# Antibody Fv variants against a DUF4287 domain-containing protein

The target, a DUF4287 domain-containing protein: MSASRVMAPEPPADGAKPKGPASYFASIEKTYGRPVQEWLDLAGERLDEHPHMQVVSWLKSEHGMGHGHANAIVAYVRQARA

The starting Fv: VH: EVQLVQSGAEVKKPGESLKISCKGSGYSFGKSNLGWVRQMPGKGLEWMGIIFLLRLVARYSPSFQGQVTISADKSITTAYLQWSSLKASDTAMYYCARLPLLSENHYWGQGTLVTVSS VL: DIVMTQTPLSSPVTLGQPASISCRSSQSLVLLDGHTGLSWLQQRPGQPPRLLIYDASKRASGVPDRFSGSGAGTDFTLKISRVEAEDVGVYYCMQFIGGRATFGGGTKVEIK

The two are predicted to dock like this:
Amino acid sequence: MSASRVMAPEPPADGAKPKGPASYFASIEKTYGRPVQEWLDLAGERLDEHPHMQVVSWLKSEHGMGHGHANAIVAYVRQARA
Amino acid sequence: EVQLVQSGAEVKKPGESLKISCKGSGYSFGKSNLGWVRQMPGKGLEWMGIIFLLRLVARYSPSFQGQVTISADKSITTAYLQWSSLKASDTAMYYCARLPLLSENHYWGQGTLVTVSS
Amino acid sequence: DIVMTQTPLSSPVTLGQPASISCRSSQSLVLLDGHTGLSWLQQRPGQPPRLLIYDASKRASGVPDRFSGSGAGTDFTLKISRVEAEDVGVYYCMQFIGGRATFGGGTKVEIK
């Protein structure tokens, strides 16, 4: 479990915009009032037992995330574990 | 079936302490969040604060910061709203609520009526 | 905080006639992925609030189709096409962006 924990990226230097799924992370924190690290931890735990789209669906229904935000969280965890 | 069940009505005097409870069932309580809403007699709804249960982090509306404590015990899936010293102006109905931003899965407790009078 | 301003305060309505409730937010409620963080709640006398509309226009399960939500940005409307006796109560608009809710002042719907 701890070996598969995915850490949130450090903020970009010089105001550079993050690429890929991480480009959503600032808006995720603003929208839900919850640190991105908590979302990554929730998704990571769920992905141990469930496929990508089931975790996305769970984030949407259980936690009220928008689809794009939920997909970005799940995609980031999977990319980091690949 | 998701349920939020609150503790019973309270009649208290000014200066007394109080801790009311909200027990969640039918969902992953410890991975969610839970808010508290005050409704004074004949008045509208007021947000008091929220607890993010994964790490037990409470955040308060400015008018309630320092006035109440929001806490939880995940082992019994229960959240709490607590006063150290009640005032007559605390007389109100108090609801716990789980209000996901973009989902229809809203759940409200039945309410706890708190009456504070001499 | 995002201020939610709701009108009217009271809406006495003849049974079977429409009612319209307005809500204005002090900031846009549009989210990055096209969702709108605006909900409508109904509170019948003696009951806790219940969800009617979320995402500005989506009806929650079990809500009759005579209820509709519309609007975008900062201006929102809840309509009841034909008011029934069971619709008596107080209606609130609500936003919950950033984990901190603010509510409109409420609109009392009653049969005249």
């Amino acid at each position: 479990m701890s070996a598969s924990r995915v850490m949130a990226p450090e903020p970009p230097a010089d105001g550079a915009k993050p690429k890929g799924p991480a480009s959503y992370f600032a808006s995720i924190e603003k929208t839900y009032g919850r640190p991105v690290q908590e979302w990554l931890d929730l998704a990571g735990e769920r992905l141990d037992e469930h496929p990508h789209m089931q975790v996305v669906s769970w984030l949407k229904s259980e936690h009220g995330m928008g689809h794009g935000h939920a997909n970005a969280i799940v995609a980031y965890v999977r990319q980091a574990r690949a | 079936e998701v349920q939020l069940v609150q503790s019973g009505a309270e009649v208290k005097k000014p200066g007394e302490s109080l801790k009311i409870s909200c027990k969640g069932s039918g969902y992953s309580f410890g991975k969610s969040n839970l808010g508290w809403v005050r409704q004074m007699p004949g008045k509208g709804l007021e947000w008091m604060g929220i607890i993010f249960l994964l790490r037990l982090v409470a955040r308060y509306s400015p008018s309630f910061q320092g006035q109440v404590t929001i806490s939880a015990d995940k082992s019994i899936t229960t959240a709490y709203l607590q006063w150290s010293s009640l005032k007559a102006s605390d007389t109100a109905m108090y609801y716990c609520a789980r209000l996901p931003l973009l989902s229809e899965n809203h759940y409200w407790g039945q309410g706890t009526l708190v009456t504070v009078s001499s | 905080d995002i201020v939610m301003t709701q009108t009217p305060l009271s809406s006495p309505v003849t049974l079977g006639q429409p009612a319209s409730i307005s809500c204005r937010s002090s900031q846009s409620l549009v989210l990055l992925d096209g969702h709108t963080g605006l909900s409508w709640l109904q509170q019948r006398p003696g009951q806790p609030p219940r969800l009617l509309i979320y995402d500005a226009s989506k009806r929650a399960s079990g809500v009759p189709d005579r209820f509709s939500g519309s609007g975008a940005g900062t201006d929102f409307t809840l309509k009841i096409s034909r008011v029934e006796a069971e619709d008596v109560g107080v209606y609130y608009c609500m936003q919950f962006i950033g984990g901190r809710a603010t509510f409109g002042g409420g609109t009392k719907v009653e049969i005249k």

All structures and binding effects described here were inferred by computation, not observed in experiments.

## The heavy-chain loops

Round 1 made the edit H:S28E, and the variant was predicted to bind better. (H: and L: mark the heavy and light chains, each numbered sequentially; target residues have no prefix.) In CDR-H1, serine had only grazed E62, whereas glutamate formed a salt bridge with R46. That pairing apparently outweighed the new proximity of H:K31 to the like-charged R46. The variant became the parent sequence, the basis for further edits and comparisons.

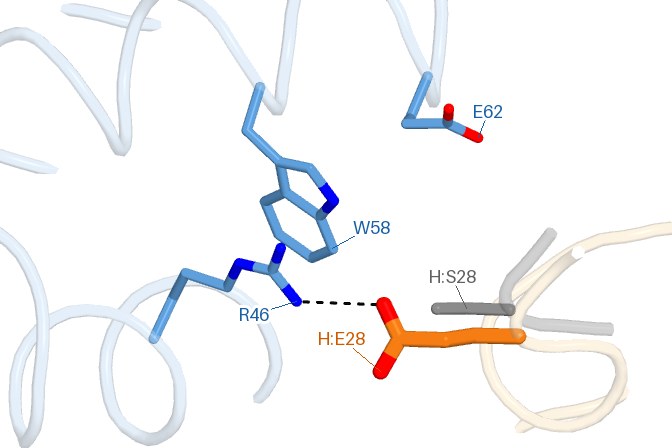
H:S28E beside R46, W58 and E62, with the old side chain gray, the new one orange and target residues blue. Dashes in these pictures mark polar contacts in a single prediction; some don't hold up in repeat predictions, and the text doesn't count them.

In round 2, H:F52R ranked far lower and was dropped. The CDR-H2 phenylalanine had rested against G33 and R34, and the arginine variant could not be placed reliably on the target. Losing a flat packing surface while adding positive charge near R34 is a plausible cause.

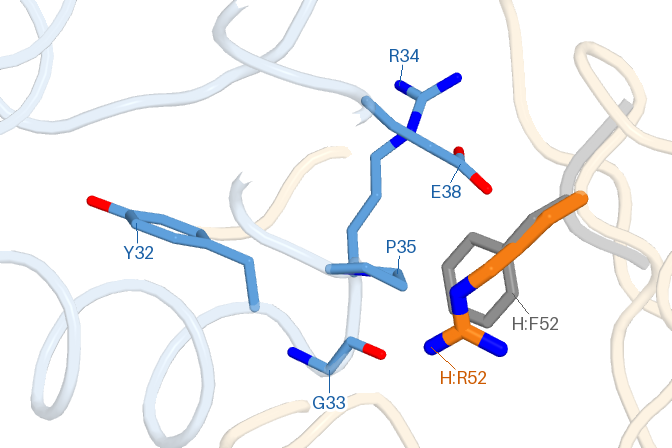
H:F52R laid onto the parent pose, near G33, R34 and E38.

With H:P100L in round 3, the Fv ranked higher. Proline had skimmed E62, H63 and G64, while leucine packed against all three, probably filling the space beside CDR-H3 more fully. H:N105 also gained a hydrogen bond to E62, although L:L31 lost its packing against T31. The edit was kept.

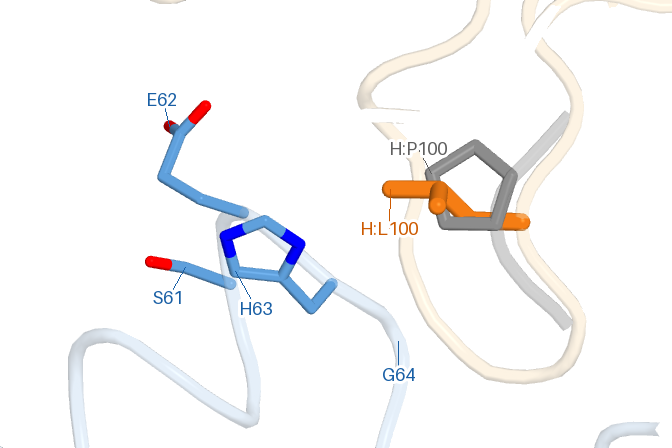
H:P100L alongside S61, E62, H63 and G64.

## The light-chain loops and their heavy-chain partners

Round 4 tested L:D33E, which left the ranking about the same. In CDR-L1, aspartate had hydrogen-bonded to the backbone of G68. Glutamate kept that bond, added one to the H67 backbone and packed against H67. The cost of ordering a longer side chain may have offset these additions, and aspartate stayed.

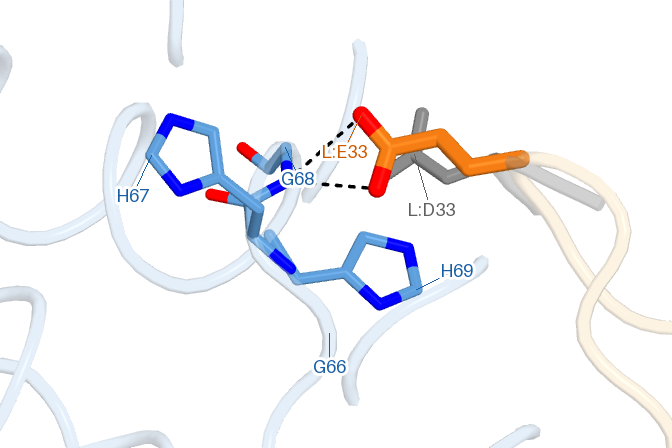
L:D33E next to G66, H67, G68 and H69.

Round 5 combined L:H35D/L:G98L/L:G99S and was predicted to bind better. In CDR-L3, L:L98 preserved glycine's backbone hydrogen bond with T31 and added packing against K30 and G33, while H:F52 lost its contact with G33. L:S99 kept the main-chain bond with Y32 and made a second bond to that residue's backbone. Position L:35 remained peripheral, near G66. No single edit could be credited, and all three entered the parent sequence.

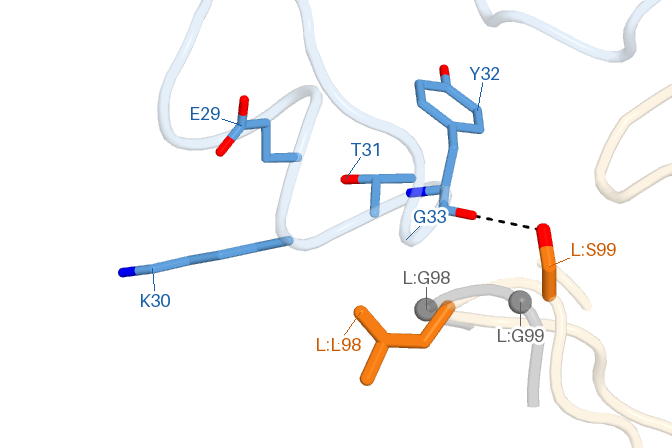
L:G98L/L:G99S along the target stretch from E29 to G33.

The round 6 variant, H:S103N/L:D33Q/L:D35Y, ranked far lower and was set aside. In the parent, H:S103 had packed against S61 and bonded to its backbone, L:D33 had bonded to the G68 backbone, and L:D35 had brushed G66. All three replacements were larger and may have crowded the interface, but no dependable pose emerged to show this.

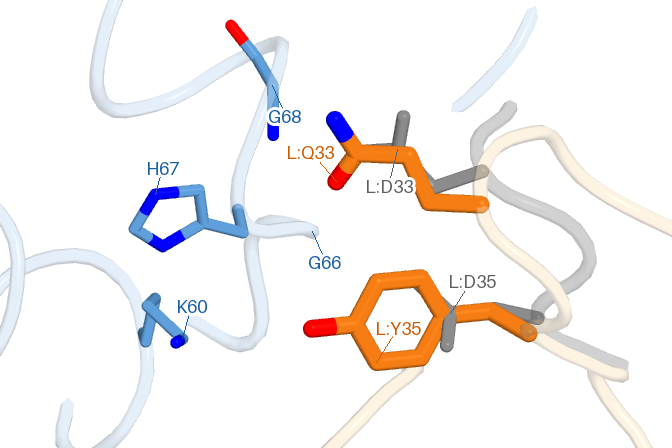
L:D33Q/L:D35Y laid onto the parent pose, near K60, G66, H67 and G68.

Round 7 introduced H:L100P/L:L32F/L:L98G, which was predicted to bind worse and was not kept. Proline loosened the packing from E62 to G64, and glycine gave up K30 and G33. Phenylalanine at L:32 retained leucine's contacts with Y24 and H69 but not G68. Elsewhere, H:N105 and L:S99 each lost a hydrogen bond, while L:L31 regained T31. Round 3 makes proline a likely contributor to the decline.

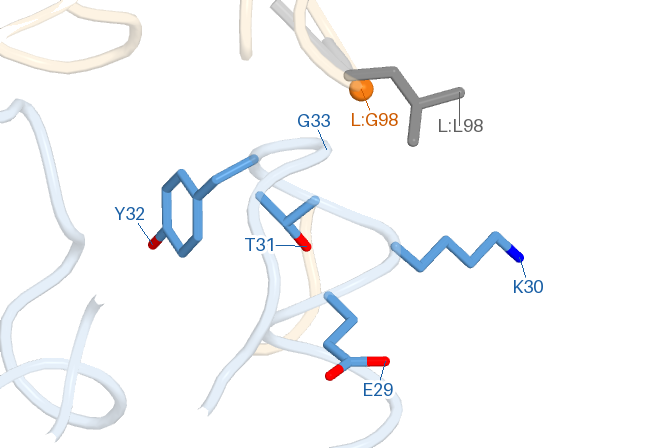
L:L98G beside K30, T31, Y32 and G33.

## CDR-H2 and CDR-L1

In round 8, H:F52Y/H:L54R/H:S103R ranked far below the parent sequence and was discarded. The original residues had packed against R34, against E38 and L42, and against S61, respectively. Two long, charged arginines might fit poorly where leucine and serine had sat, even with acidic residues nearby, but the modelled complex was too uncertain to identify a cause.

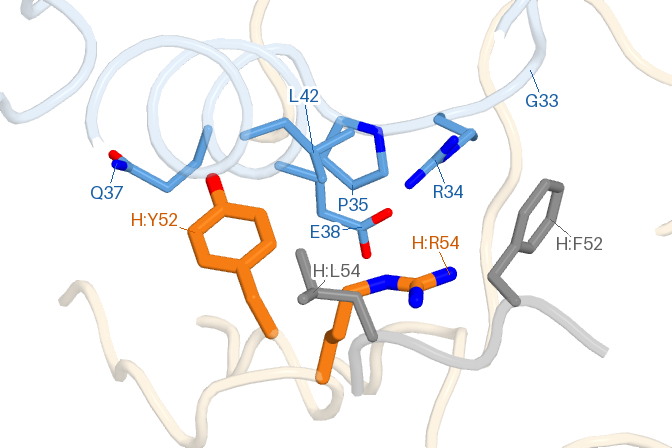
H:F52Y/H:L54R with G33, R34, E38 and L42.

L:L31V, in round 9, was predicted to bind about as well as the parent. Valine packed against T31, which leucine had only brushed, so this small contact seemed to be worth little. Leucine was retained.

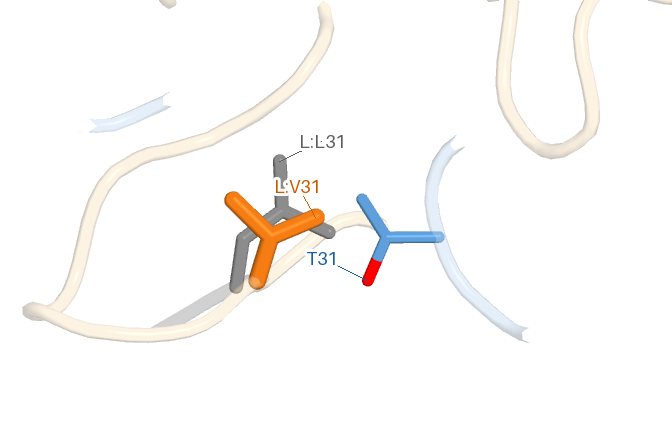
L:L31V next to T31.

Round 10 brought together H:R55N/H:N105Y/L:L32H and ranked far lower. At H:55, a salt bridge with D41 gave way to a hydrogen bond with E38, and the like-charge pairing with R5 disappeared. Tyrosine at H:105 lay against S61 but lacked asparagine's hydrogen bonds to E62 and the S61 backbone. Histidine at L:32 kept Y24 and H69 while losing G68. The lost polar contacts could explain the drop, although their effects were not separated. None of the edits was kept.

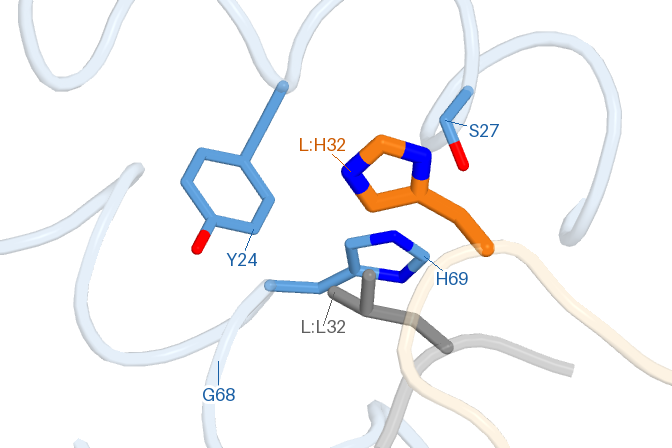
L:L32H among Y24, S27, G68 and H69.

In round 11, H:R59K scarcely changed the ranking. Lysine reproduced arginine's hydrogen bond to the G33 backbone, suggesting that either long, positive donor could serve there. The parent sequence kept arginine.

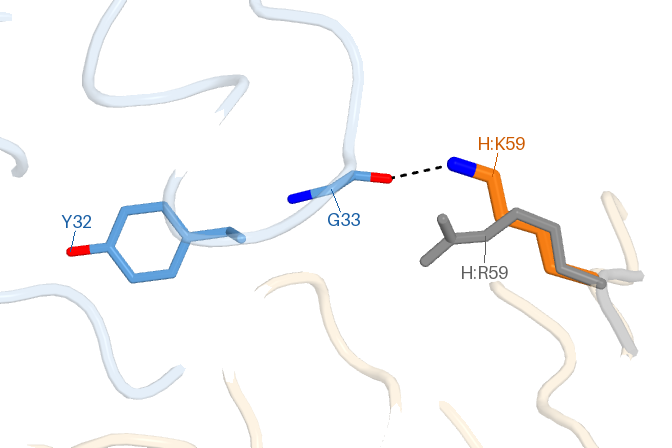
H:R59K near Y32 and G33.

Round 12 tried L:L31Q, which ranked about level with the parent and was not adopted. Glutamine, like leucine, made only glancing contact with T31, and L:D33 picked up a bond to the H67 backbone. With leucine, valine and glutamine faring alike, L:31 appeared to be a tolerant edge position.

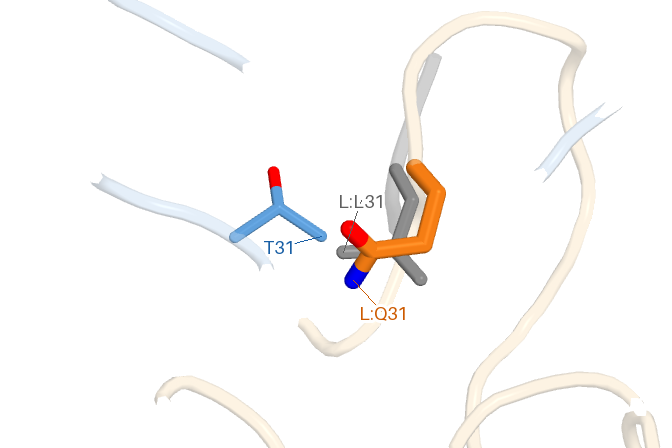
L:L31Q beside T31.

## CDR-L3 around target Y32

Round 13 made L:L98G alone, and predicted binding was essentially unchanged. Glycine kept the backbone bond with T31 but lost the packing against K30 and G33, and L:S99 lost its main-chain bond with Y32. Leucine stayed in the parent, yet it seemed dispensable. By inference, the gain in round 5 and the loss in round 7 owed more to the accompanying edits.

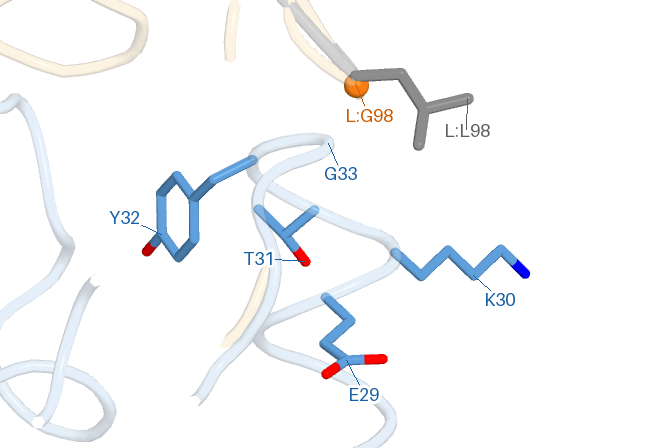
L:L98G against the target segment from E29 to G33.

The round 14 edit, L:S99R, was predicted to bind worse and was rejected. Serine's hydrogen bonds with the Y32 backbone disappeared. Arginine instead reached W39 and bonded to the H63 backbone, but brought its charge close to R34, which no longer packed against H:F52. The new contacts, including one between L:I97 and T31, apparently could not repay the repulsion and lost interactions.

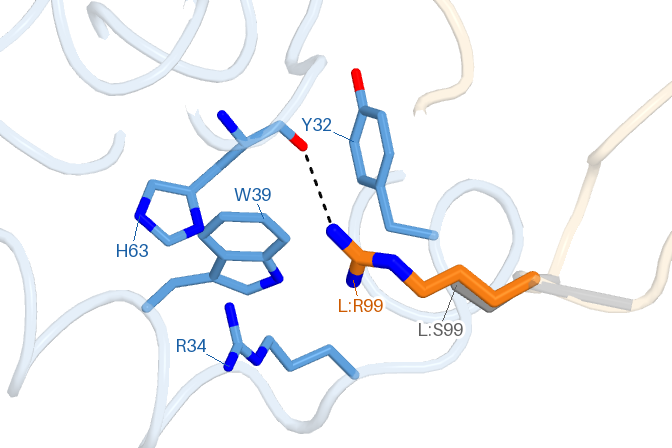
L:S99R with Y32, R34, W39 and H63.

## The heavy-chain face from target G33 to G64

In round 15, H:E28M/H:L100Y/H:S103Q ranked far lower, leaving the parent sequence in place. No trustworthy pose was obtained. Neutral methionine could not have kept the salt bridge with R46, and the larger tyrosine and glutamine may have disturbed the fit of CDR-H3 along S61 to G64.

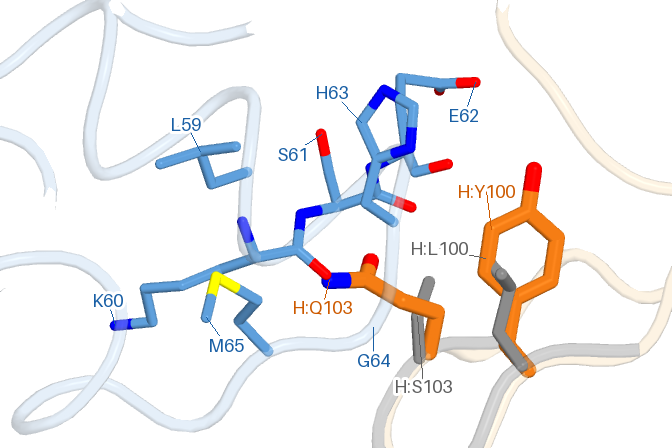
H:L100Y/H:S103Q laid onto the parent pose, beside the target stretch from L59 to M65.

Round 16 tested H:R59F, which was predicted to bind far worse and was not carried forward. Phenylalanine could not donate arginine's hydrogen bond to the G33 backbone and found no stable contact of its own. Since lysine had been tolerated, this position probably needed a long donor, a positive charge or both.

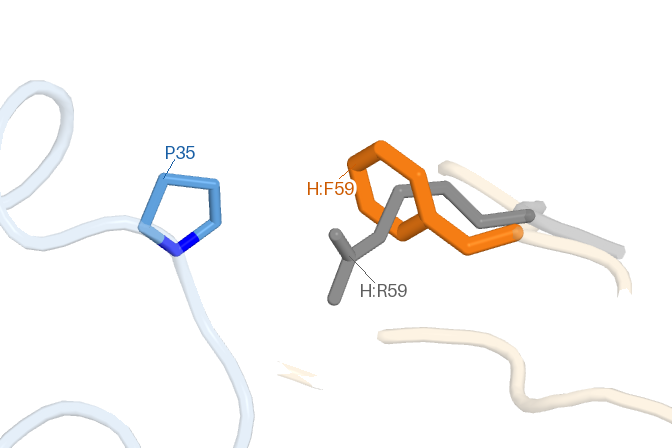
H:R59F near P35, with the parent binder laid onto the variant's pose.

With H:F52Y/H:N105R/L:S99I, round 17 ranked far lower, and the edits were dropped. Tyrosine still packed against R34. Arginine at H:105 exchanged hydrogen bonds for packing against S61 and E62 and a salt bridge with E62, while isoleucine at L:99 touched Y32 without bonding to it. H:L102 lost its backbone bond with G64, and the packing of H:L100 against E62 and L:L98 against G33 also went. The new salt bridge seemed a poor trade for these losses, though no single edit could be blamed.

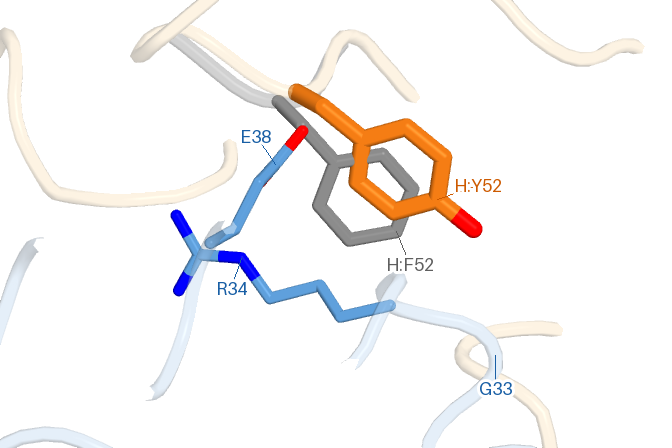
H:F52Y beside G33, R34 and E38.

## The whole interface

The best design was the parent sequence established in round 5. It carried H:S28E/H:P100L/L:H35D/L:G98L/L:G99S, had a confidently modelled interface and was predicted to bind far better than the starting Fv.

Its sequence: VH: EVQLVQSGAEVKKPGESLKISCKGSGYEFGKSNLGWVRQMPGKGLEWMGIIFLLRLVARYSPSFQGQVTISADKSITTAYLQWSSLKASDTAMYYCARLLLLSENHYWGQGTLVTVSS VL: DIVMTQTPLSSPVTLGQPASISCRSSQSLVLLDGDTGLSWLQQRPGQPPRLLIYDASKRASGVPDRFSGSGAGTDFTLKISRVEAEDVGVYYCMQFILSRATFGGGTKVEIK

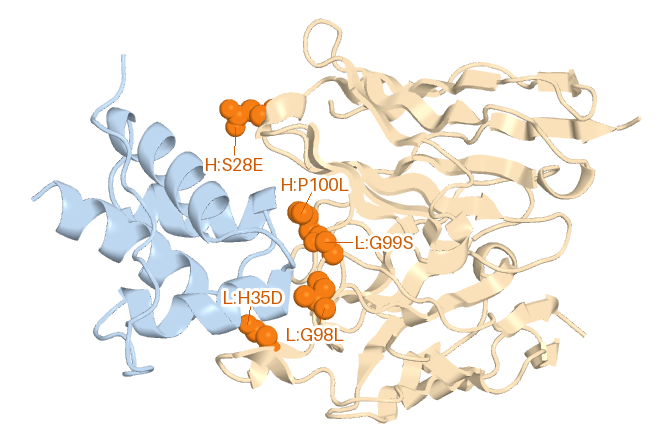
The final complex, with the target pale blue, the binder pale orange and side chains that differ from the start as orange spheres.

The predictions favored glutamate at H:28 opposite R46, phenylalanine at H:52 against R34, arginine or lysine at H:59 for the G33 backbone, and leucine at H:100 against E62 to G64. They also favored small polar residues that bond to the target backbone: serine at L:99 and, less certainly because they were edited only in combinations, serine at H:103 and asparagine at H:105. Salt bridges from H:K31 to E45, H:R55 to D41 and H:R98 to E62, along with packing by H:L54, H:L101 and L:L32, supported the modelled interface but were not tested individually.

Positions L:31 and L:98 tolerated the alternatives tried, and L:33 accepted either acidic residue. The predictions disfavored arginine near R34 at H:52 or L:99, phenylalanine at H:59, and every combination that put a larger side chain at H:103 or H:105.